Q: The target is the NAD(P)H-dependent FMN-containing oxidoreductase ywqN from Streptococcus gallolyticus.

Target sequence: MTKKIVVLTGSPHKPGTSEILADYFIKGAKEVGHDVSRFDAGHSKVEFLQVDEHLNGIIPQDELDTFFPNILDADLLVFVSPLYYYGFTAQLKAVIDRFYPYNHYLKDKDVMLLATGYGSKADFQALVHYYESLSDYMRWHDKGQLLLNGTYLPSDVGERANDAYQMGKTYGL

Starting minibinder sequence: SLIETVAAMMKTLLKMLAAVNRAADKDPGSEEPDKAFRELMSMWRELSELYKELKAQDDDNDN

Predicted complex (target, then binder):
């Protein structure tokens, strides 16, 4: 069954460990026939959310706006980021904030989290709490989390990249 | 150019989607915003396909 998947990547660094996870996930998802779109928040110019005096989101003209309807149309949103200061990169968070003007029609989607971090598995605790809290608010359905600790260089990802590939290949079965 | 015109149309449609979202938030039980949203998304899908076709032709011309 074909699904529409949006992969949102937040790393400002190339080559990045989390981007390897995104690459493998996308490969797996495309092999089973899913429609995959990717937005590189880490290397795109994304305006911060602005809110007017009536609490309405202001819609800028930037790279995210031309991509954003893909996010609205998606069955699955995949959040991919390294840990920067125990959370998503600022670049990816800026994209998430831009959900504000469309939040009603972003409810009830499937979501996944792919993250990399230098230290221990415990370093993901705050990120996971954020992701799960946001998912509860949005009534999102968590379809999996891949949290790779002990990653500094792309080579540190190693065979664990196959877990991301399998997540992409098995989604929607 | 035609590519730029289609992109501008898609951005205008995005503002309309935000307005429909505000209407849905204001009246969560109403079906009118949901119908409008589906129609706008249908139009976006058509514009997106046209944009892809125009980009493919442009890539062939190296412009």
């Amino acid at each position: 069954m074909t699904k529409k998947i949006v992969v949102l990547t937040g790393s400002p660094h190339k080559p990045g460990t989390s981007e390897i996870l995104a690459d493998y996930f996308i490969k797996g998802a495309k092999e089973v026939g899913h429609d995959v779109s990717r937005f590189d928040a880490g290397h795109s110019k994304v305006e911060f959310l602005q809110v007017d005096e009536h609490l309405n989101g202001i819609i800028p003209q930037d790279e995210l706006d031309t991509f954003f309807p893909n996010i609205l149309d998606a069955d699955l949103l995949v959040f991919v980021s390294p840990l920067y200061y125990y959370g998503f990169t600022a670049q990816l968070k800026a994209v998430i904030d831009r959900f504000y003007p469309y939040n009603h029609y972003l409810k009830d989607k499937d979501v996944m989290l792919l993250a990399t971090g230098y230290g221990s598995k415990a370093d993901f605790q705050a990120l996971v709490h954020y992701y799960e809290s946001l998912s509860d608010y949005m009534r999102w359905h968590d379809k999996g989390q891949l949290l790779l600790n002990g990653t500094y260089l792309p080579s540190d990802v190693g065979e664990r990249a196959n877990d991301a590939y399998q997540m992409g290949k098995t989604y929607g079965l | 150019s035609l590519i730029e015109t289609v992109a501008a149309m898609m951005k205008t449609l995005l503002k309309m989607l935000a307005a429909v979202n505000r209407a849905a938030d204001k009246d969560p039980g109403s079906e009118e915003p949901d119908k409008a949203f589906r129609e706008l998304m249908s139009m976006w899908r058509e514009l997106s396909e046209l944009y892809k076709e125009l980009k493919a032709q442009d890539d062939d011309n190296d412009n």

A: All structures and binding effects discussed here are computed predictions that only experiments could confirm.

Q: Is the binder mutation Arg45→Met bad news for binding?

A: It is predicted to be neither good nor bad, so the starting design stays. Arg45, on the binder's second helix, forms a salt bridge with target Asp73 but also lies near the like charge of target Lys4. Methionine simply rests against Asp73, so losing an attraction and a repulsion together may even out.

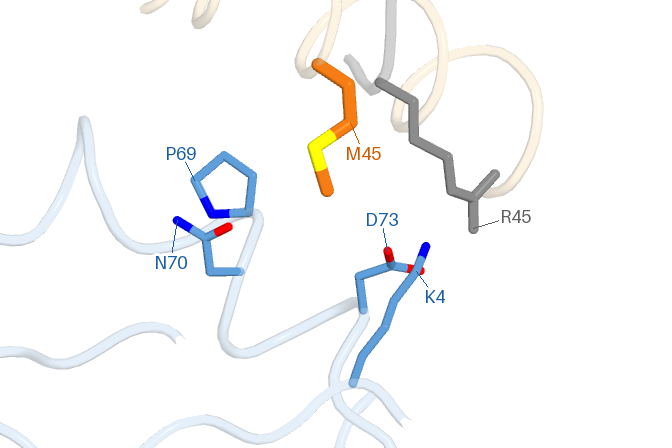
Binder Arg45→Met near target Lys4 and Asp73, with the old side chain in gray, the new one in orange and target residues in blue. These views use one predicted model apiece and draw its polar contacts as dashes; only those that persist from model to model count as bonds in the text.

Q: Is binding diminished in the Met10→Ile + Asp25→Glu variant?

A: No, predicted binding is enhanced, and both mutations are carried forward. On the binder's first helix, Met10 has no steady target contact, while isoleucine grazes target Thr66. Asp25 brushes target His104, and the longer glutamate brushes Asn103 too. Such faint contacts hardly explain the gain, and neither mutation can be credited alone.

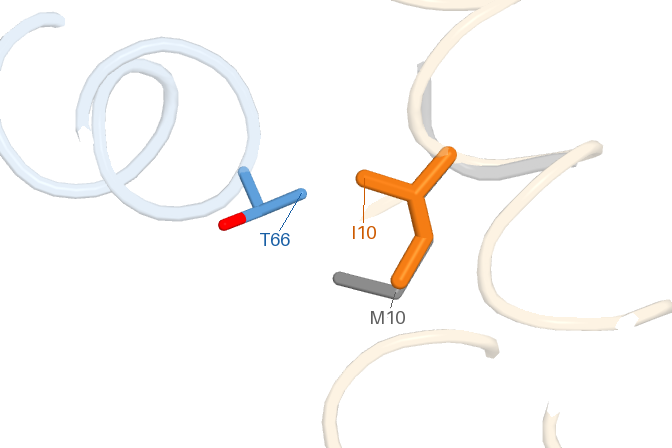
Binder Met10→Ile beside target Thr66.

Q: Where does the Met41→Leu variant stand relative to the best design so far?

A: Behind it in predicted binding, so methionine stays. Binder Met41, on the second helix, lies against target Pro69, Leu72 and Asp73, whereas leucine keeps only Asp73. In this setting, the shorter, branched side chain seems to miss the two nonpolar partners.

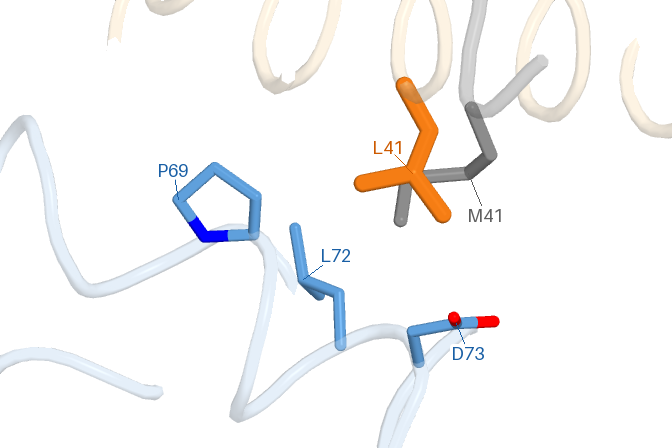
Binder Met41→Leu with target Pro69, Leu72 and Asp73.

Q: How does the Asp34→Phe variant stack up against the best design so far?

A: It falls behind in the predictions and is dropped. Binder Asp34, early in the second helix, hydrogen-bonds to target Tyr105 through both backbone and side chain. Phenylalanine has no polar group on its ring and keeps only the backbone bond, while binder Phe37 loses target Leu72. Either loss could contribute.

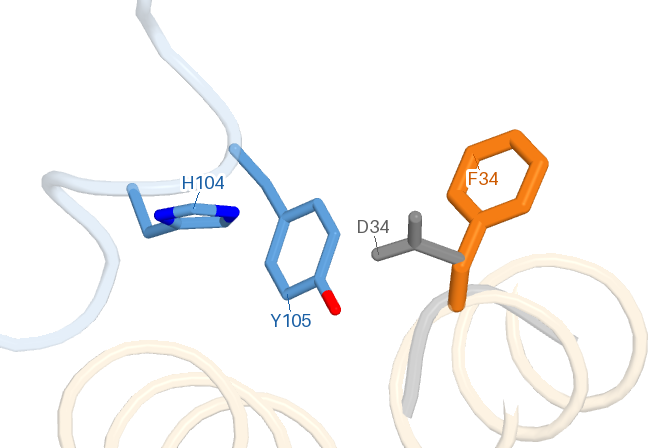
Binder Asp34→Phe with target His104 and Tyr105.

Q: Would the Leu14→Phe variant bind less well than the best design so far?

A: Yes, it is expected to bind less well, so leucine stays. From the first helix, binder Leu14 nestles among target Asp65, Phe68, Pro69 and Tyr102. Phenylalanine picks up target Thr66 but loses both aromatic partners, suggesting that its rigid ring fits poorly. Binder Lys15 also loses target Ile59, and binder Trp44 loses target Asp73.

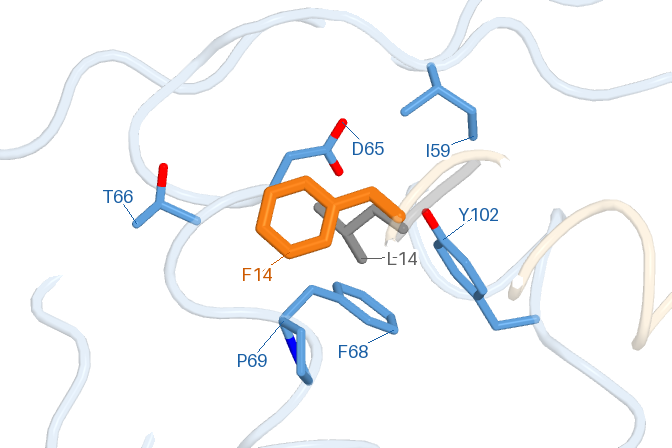
Binder Leu14→Phe among target Asp65, Thr66, Phe68, Pro69 and Tyr102.

Q: Is Trp44→Ala bad news for binding?

A: No, it is predicted to be good news, and Ala44 joins Ile10 and Glu25 in the best design so far. Trp44, on the binder's second helix, covers target Pro69, Asn70 and Asp73, while alanine touches only Pro69. On the first helix, binder Ile10 gains target Pro69 as binder Leu14 loses it, and binder Lys11 gains target Ile59 and Pro60. Removing the bulky ring may let the helices settle more favorably.

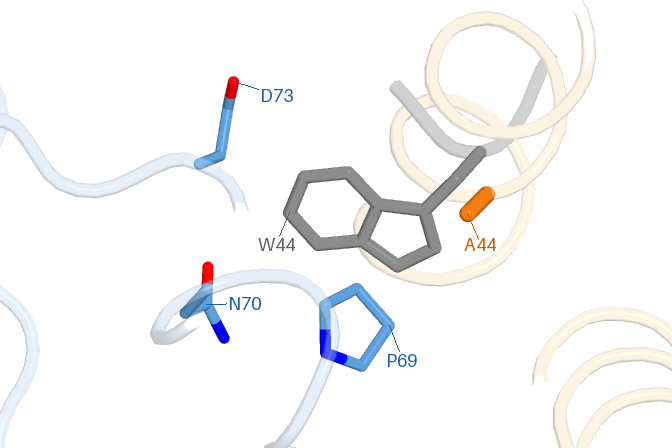
Binder Trp44→Ala with target Pro69, Asn70 and Asp73.

Q: Is binding diminished in the Ala7→His + Phe37→Leu variant?

A: Yes, computed binding is greatly diminished, and neither mutation is kept. Binder Ala7, on the first helix, only skims target Gln61 and Thr66; histidine presses against both and hydrogen-bonds to target Asp65. On the second helix, binder Phe37 contacts target Leu72 and Tyr105, but leucine scarcely reaches Tyr105. Nearby contacts shift too, with binder Asn21 losing its bond to the Tyr105 backbone. Losing the aromatic ring is a plausible cause, though the two mutations cannot be separated.

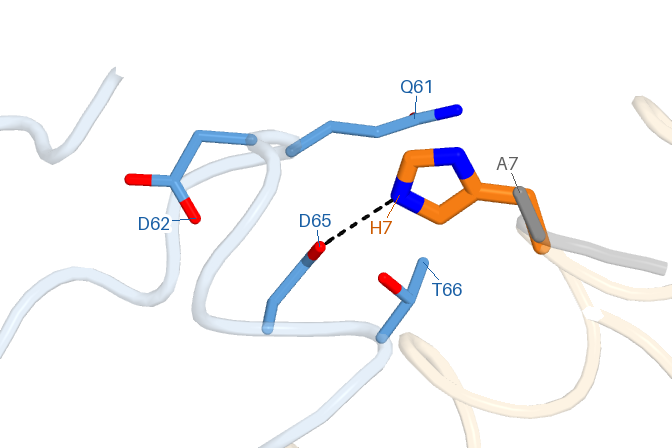
Binder Ala7→His near target Gln61, Asp65 and Thr66.

Q: Where does the Asn21→Val + Ala24→Thr variant stand relative to the best design so far?

A: Far behind in modelled binding, so it is set aside. Binder Asn21, on the first helix, hydrogen-bonds to the backbone of target Pro101, Asn103, His104 and Tyr105. Valine cannot make these bonds and merely touches target Tyr102 and Tyr105. Binder Ala24 rests against His104 and Tyr105, while threonine keeps the former and hydrogen-bonds to the latter. The lost asparagine network probably outweighs that new bond, although threonine may share the blame.

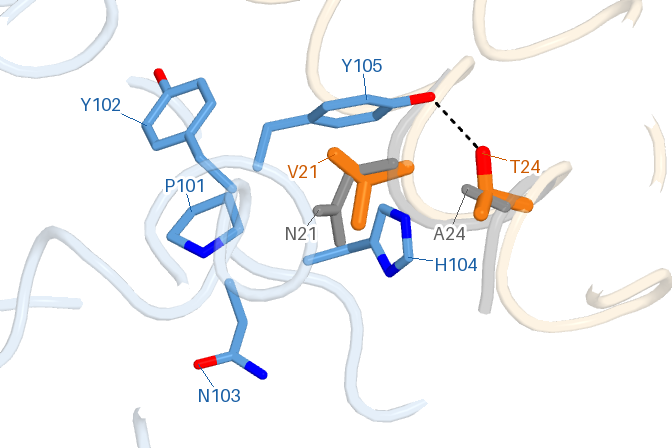
Binder Asn21→Val + Ala24→Thr beside target Pro101 through Tyr105.

Q: How does the Lys26→Ala variant stack up on binding?

A: It is predicted to fall far behind the best design so far, and lysine stays. Binder Lys26, late in the first helix, has no steady target contact, yet the alanine variant cannot be placed reliably on the target. The contacts do not explain this result.

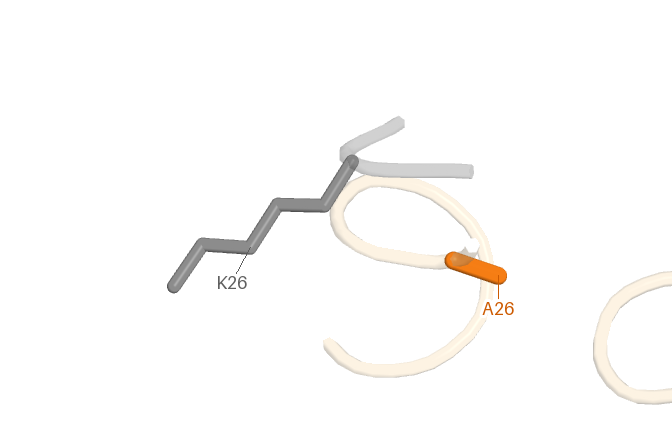
Binder Lys26→Ala laid onto the earlier design's pose, with no target residue close enough to draw.

Q: Would the Ala24→Tyr variant bind less well than the best design so far?

A: No, it is expected to bind about as well, and alanine stays. Binder Ala24 touches target His104 and Tyr105, while tyrosine touches only His104. Binder Asn21 loses its packing against His104 and its bond to the Tyr105 backbone, but binder Leu14 regains target Pro69. The large ring appears to be tolerated without net benefit.

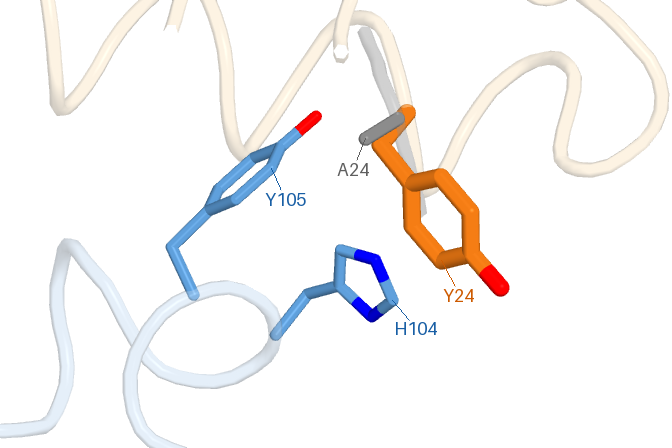
Binder Ala24→Tyr with target His104 and Tyr105.

Q: Is Asp34→Tyr + Phe37→Trp bad news for binding?

A: Neither good nor bad, by the predictions, and the pair is not adopted. Tyrosine keeps the backbone bond from binder position 34 to target Tyr105 but lacks aspartate's side-chain bond. Tryptophan keeps phenylalanine's contacts with target Leu72 and Tyr105 and adds Tyr102. Binder Val20 loses its packing against Tyr105, and binder Pro33 its backbone bond. Since Asp34→Phe alone fares worse, the broader ring at 37 may be compensating.

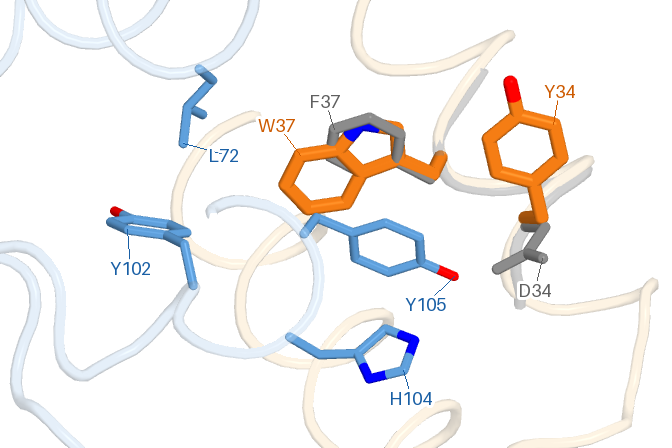
Binder Asp34→Tyr + Phe37→Trp with target Leu72, Tyr102, His104 and Tyr105.

Q: Is binding diminished in the Met41→Tyr + Ser48→Phe variant?

A: Yes, predicted binding drops sharply, and both mutations are discarded. Tyrosine at binder position 41 adds a hydrogen bond to target Asp73 but gives up methionine's contact with target Pro69. Further along the second helix, binder Ser48 touches only Pro69, while phenylalanine also reaches target Thr66, Phe67 and Asn70. Binder Leu14 loses target Ile59, and binder Asn21 its bond to target Tyr105, so the added bulk may displace the first helix.

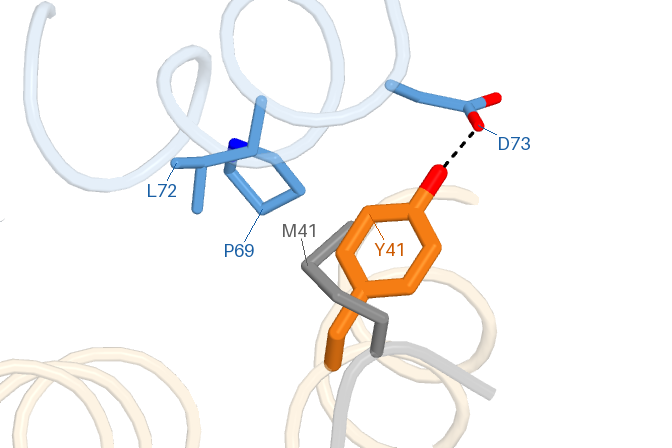
Binder Met41→Tyr with target Pro69, Leu72 and Asp73.

Q: Where does the Met41→Trp variant stand relative to the best design so far?

A: Behind it in computed binding, so it is not kept. Tryptophan retains methionine's contacts with target Leu72 and Asp73 but, like tyrosine, loses Pro69. Binder Leu14 again parts from target Ile59, although binder Ser48 gains a bond to the backbone of target Thr66. A large ring seems to suit position 41 poorly.

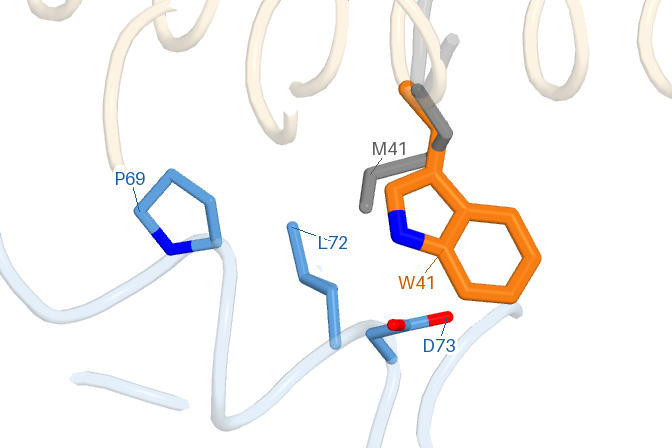
Binder Met41→Trp with target Pro69, Leu72 and Asp73.

Q: How does the Leu14→Ile + Ser48→Gln variant stack up against the best design so far?

A: It trails in the predictions and is dropped. Isoleucine keeps leucine's contacts with target Asp65, Phe68 and Tyr102 but trades Ile59 for Pro69. Glutamine keeps serine's Pro69 contact and bonds to the backbone of target Thr66. Binder Lys11 loses target Ile59 and Pro60, though binder Ala18 picks up Ile59. A looser hold on that target loop may be the cost, but neither mutation is tested alone.

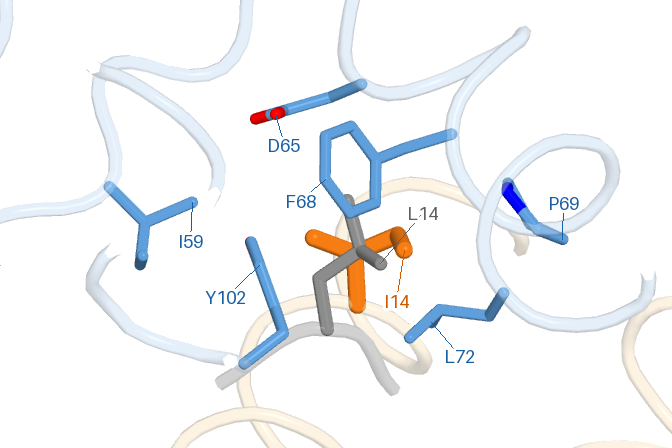
Binder Leu14→Ile among target Ile59, Asp65, Phe68, Pro69 and Tyr102.

Q: Would the Phe37→Arg variant bind less well than the best design so far?

A: Yes, weaker binding is predicted, so phenylalanine stays. Arginine still lies against target Tyr105 but loses Leu72, and binder Asp34 loses both hydrogen bonds to Tyr105. A flexible, charged side chain is probably a poor substitute for a ring that spans a leucine and a tyrosine.

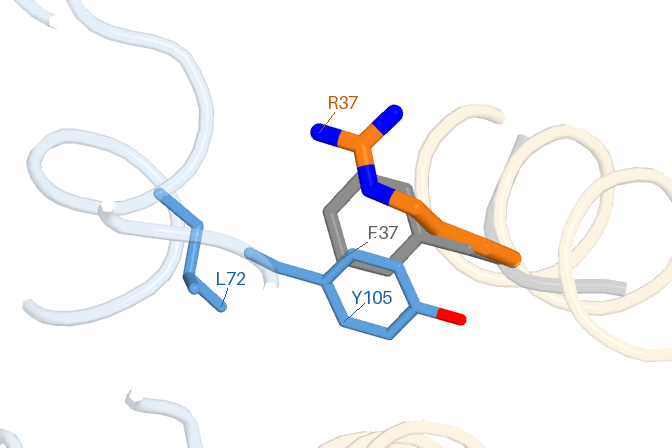
Binder Phe37→Arg with target Leu72 and Tyr105.

Q: Is Lys11→Leu + Arg45→Tyr bad news for binding?

A: No, modelled binding is about the same, and the best design so far is unchanged. Binder Lys11 runs along target Ile59, Pro60 and Gln61, and leucine keeps all but Pro60. Tyrosine gives up arginine's salt bridge to target Asp73, but still touches that residue and hydrogen-bonds to target Asp35. Binder Ser48 also gains bonds to target Thr66 and Asn70, so gains and losses may balance.

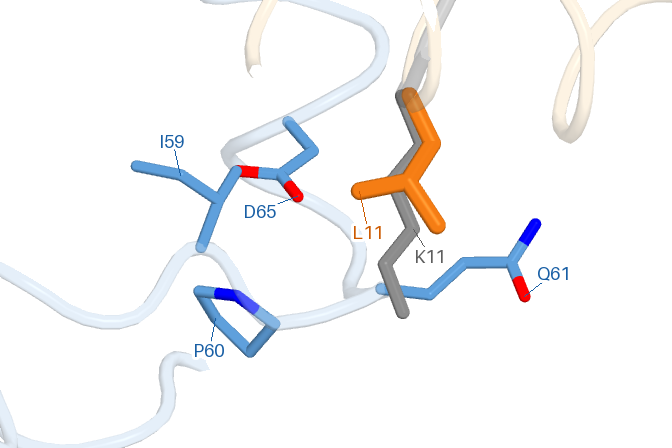
Binder Lys11→Leu near target Ile59, Pro60 and Gln61.

Q: Is binding diminished in the Asn21→Met variant?

A: Yes, it is predicted to be greatly diminished, and asparagine stays. Methionine touches the same target residues, Pro101, Tyr102, His104 and Tyr105, but makes none of the bonds to their loop's backbone. Binder Lys11 and Leu14 also lose target Ile59. This single mutation suggests that filling the space is not enough, and that the loop needs the hydrogen-bond donor and acceptor of the amide.

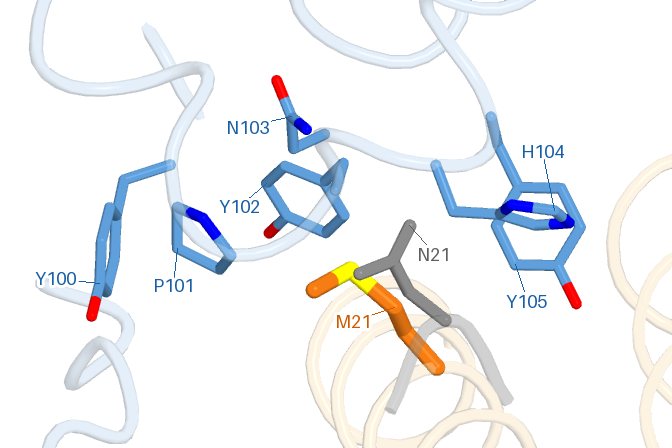
Binder Asn21→Met beside target Tyr100 through Tyr105.

Q: Where does the Ala7→Ile + Asn21→Tyr variant stand relative to the best design so far?

A: Far behind in predicted binding, so neither mutation is kept. Beforehand, binder Ala7 skims target Gln61 and Thr66, and binder Asn21 bonds to the target loop. The variant has no dependable bound structure, so its contacts are unknown. Loss of the amide would fit the other replacements of Asn21, though isoleucine could contribute.

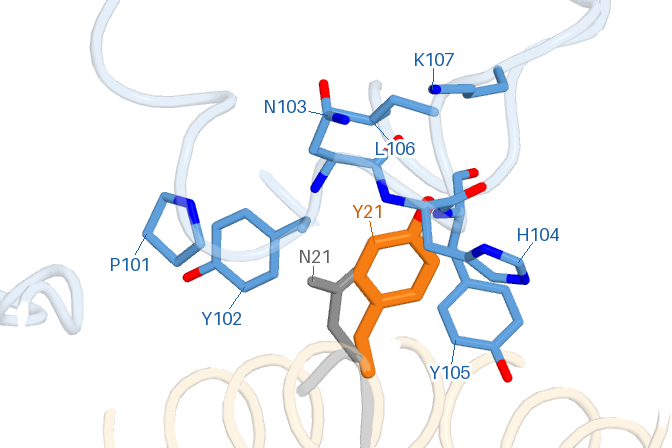
Binder Asn21→Tyr laid onto the earlier design's pose, beside target Pro101 through Lys107.

Q: How does Met41→Leu stack up when made in the best design so far, which now carries Ala44?

A: It comes out ahead in predicted binding and is kept. Leucine now holds all of methionine's partners, target Pro69, Leu72 and Asp73. Binder Leu14 and Arg45 both gain Pro69, and Arg45 adds a salt bridge to target Asp35. The earlier, unfavorable Leu41 variant differs only in having Trp44, which suggests that the bulky neighbor keeps leucine from seating fully.

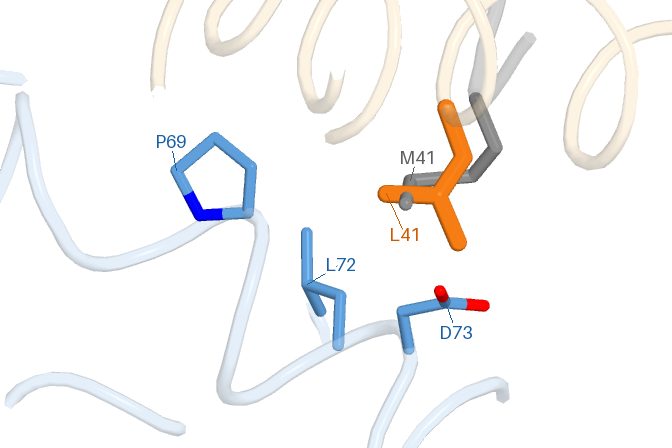
Binder Met41→Leu with target Pro69, Leu72 and Asp73.

Q: Which design is best overall?

A: The one carrying Met10→Ile + Asp25→Glu + Met41→Leu + Trp44→Ala. It is predicted to bind far better than the starting design, with a confidently modelled interface.

Final sequence: SLIETVAAMIKTLLKMLAAVNRAAEKDPGSEEPDKAFRELLSMARELSELYKELKAQDDDNDN

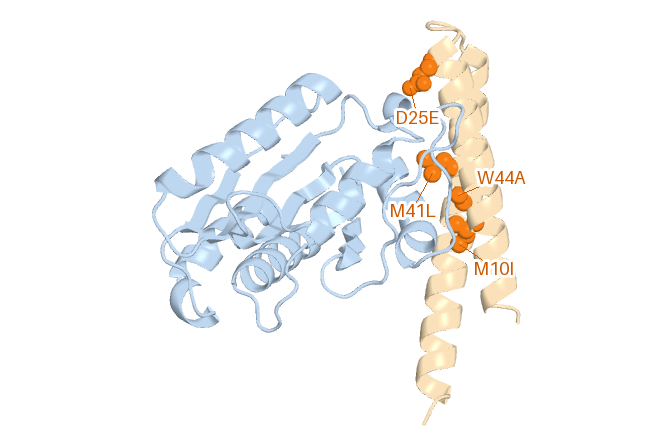
The whole final complex, with the target in pale blue, the binder in pale orange and side chains that differ from the start as orange spheres.

Q: What does this target want from a binder?

A: Above all, the predictions favor asparagine at binder position 21, bonded to the target backbone between Pro101 and Tyr105. Every variant replacing it fares far worse. Nearby, they favor an aromatic ring at binder position 37, spanning target Leu72 and Tyr105, and binder Asp34 bonded to Tyr105, although tyrosine at 34 is tolerated alongside tryptophan at 37.

Along the target helix, they favor binder Leu14 against target Phe68 and Tyr102, and a small Ala44 paired with Leu41 over target Pro69, Leu72 and Asp73. Binder Ile10 and Glu25 help as a pair, while positions 11, 24 and 45 tolerate some change.

The predictions argue against large rings at binder positions 14 and 41, arginine at 37, and Leu41 while Trp44 remains. They also favor keeping binder Lys26 over alanine, even though it has no steady contact with the target.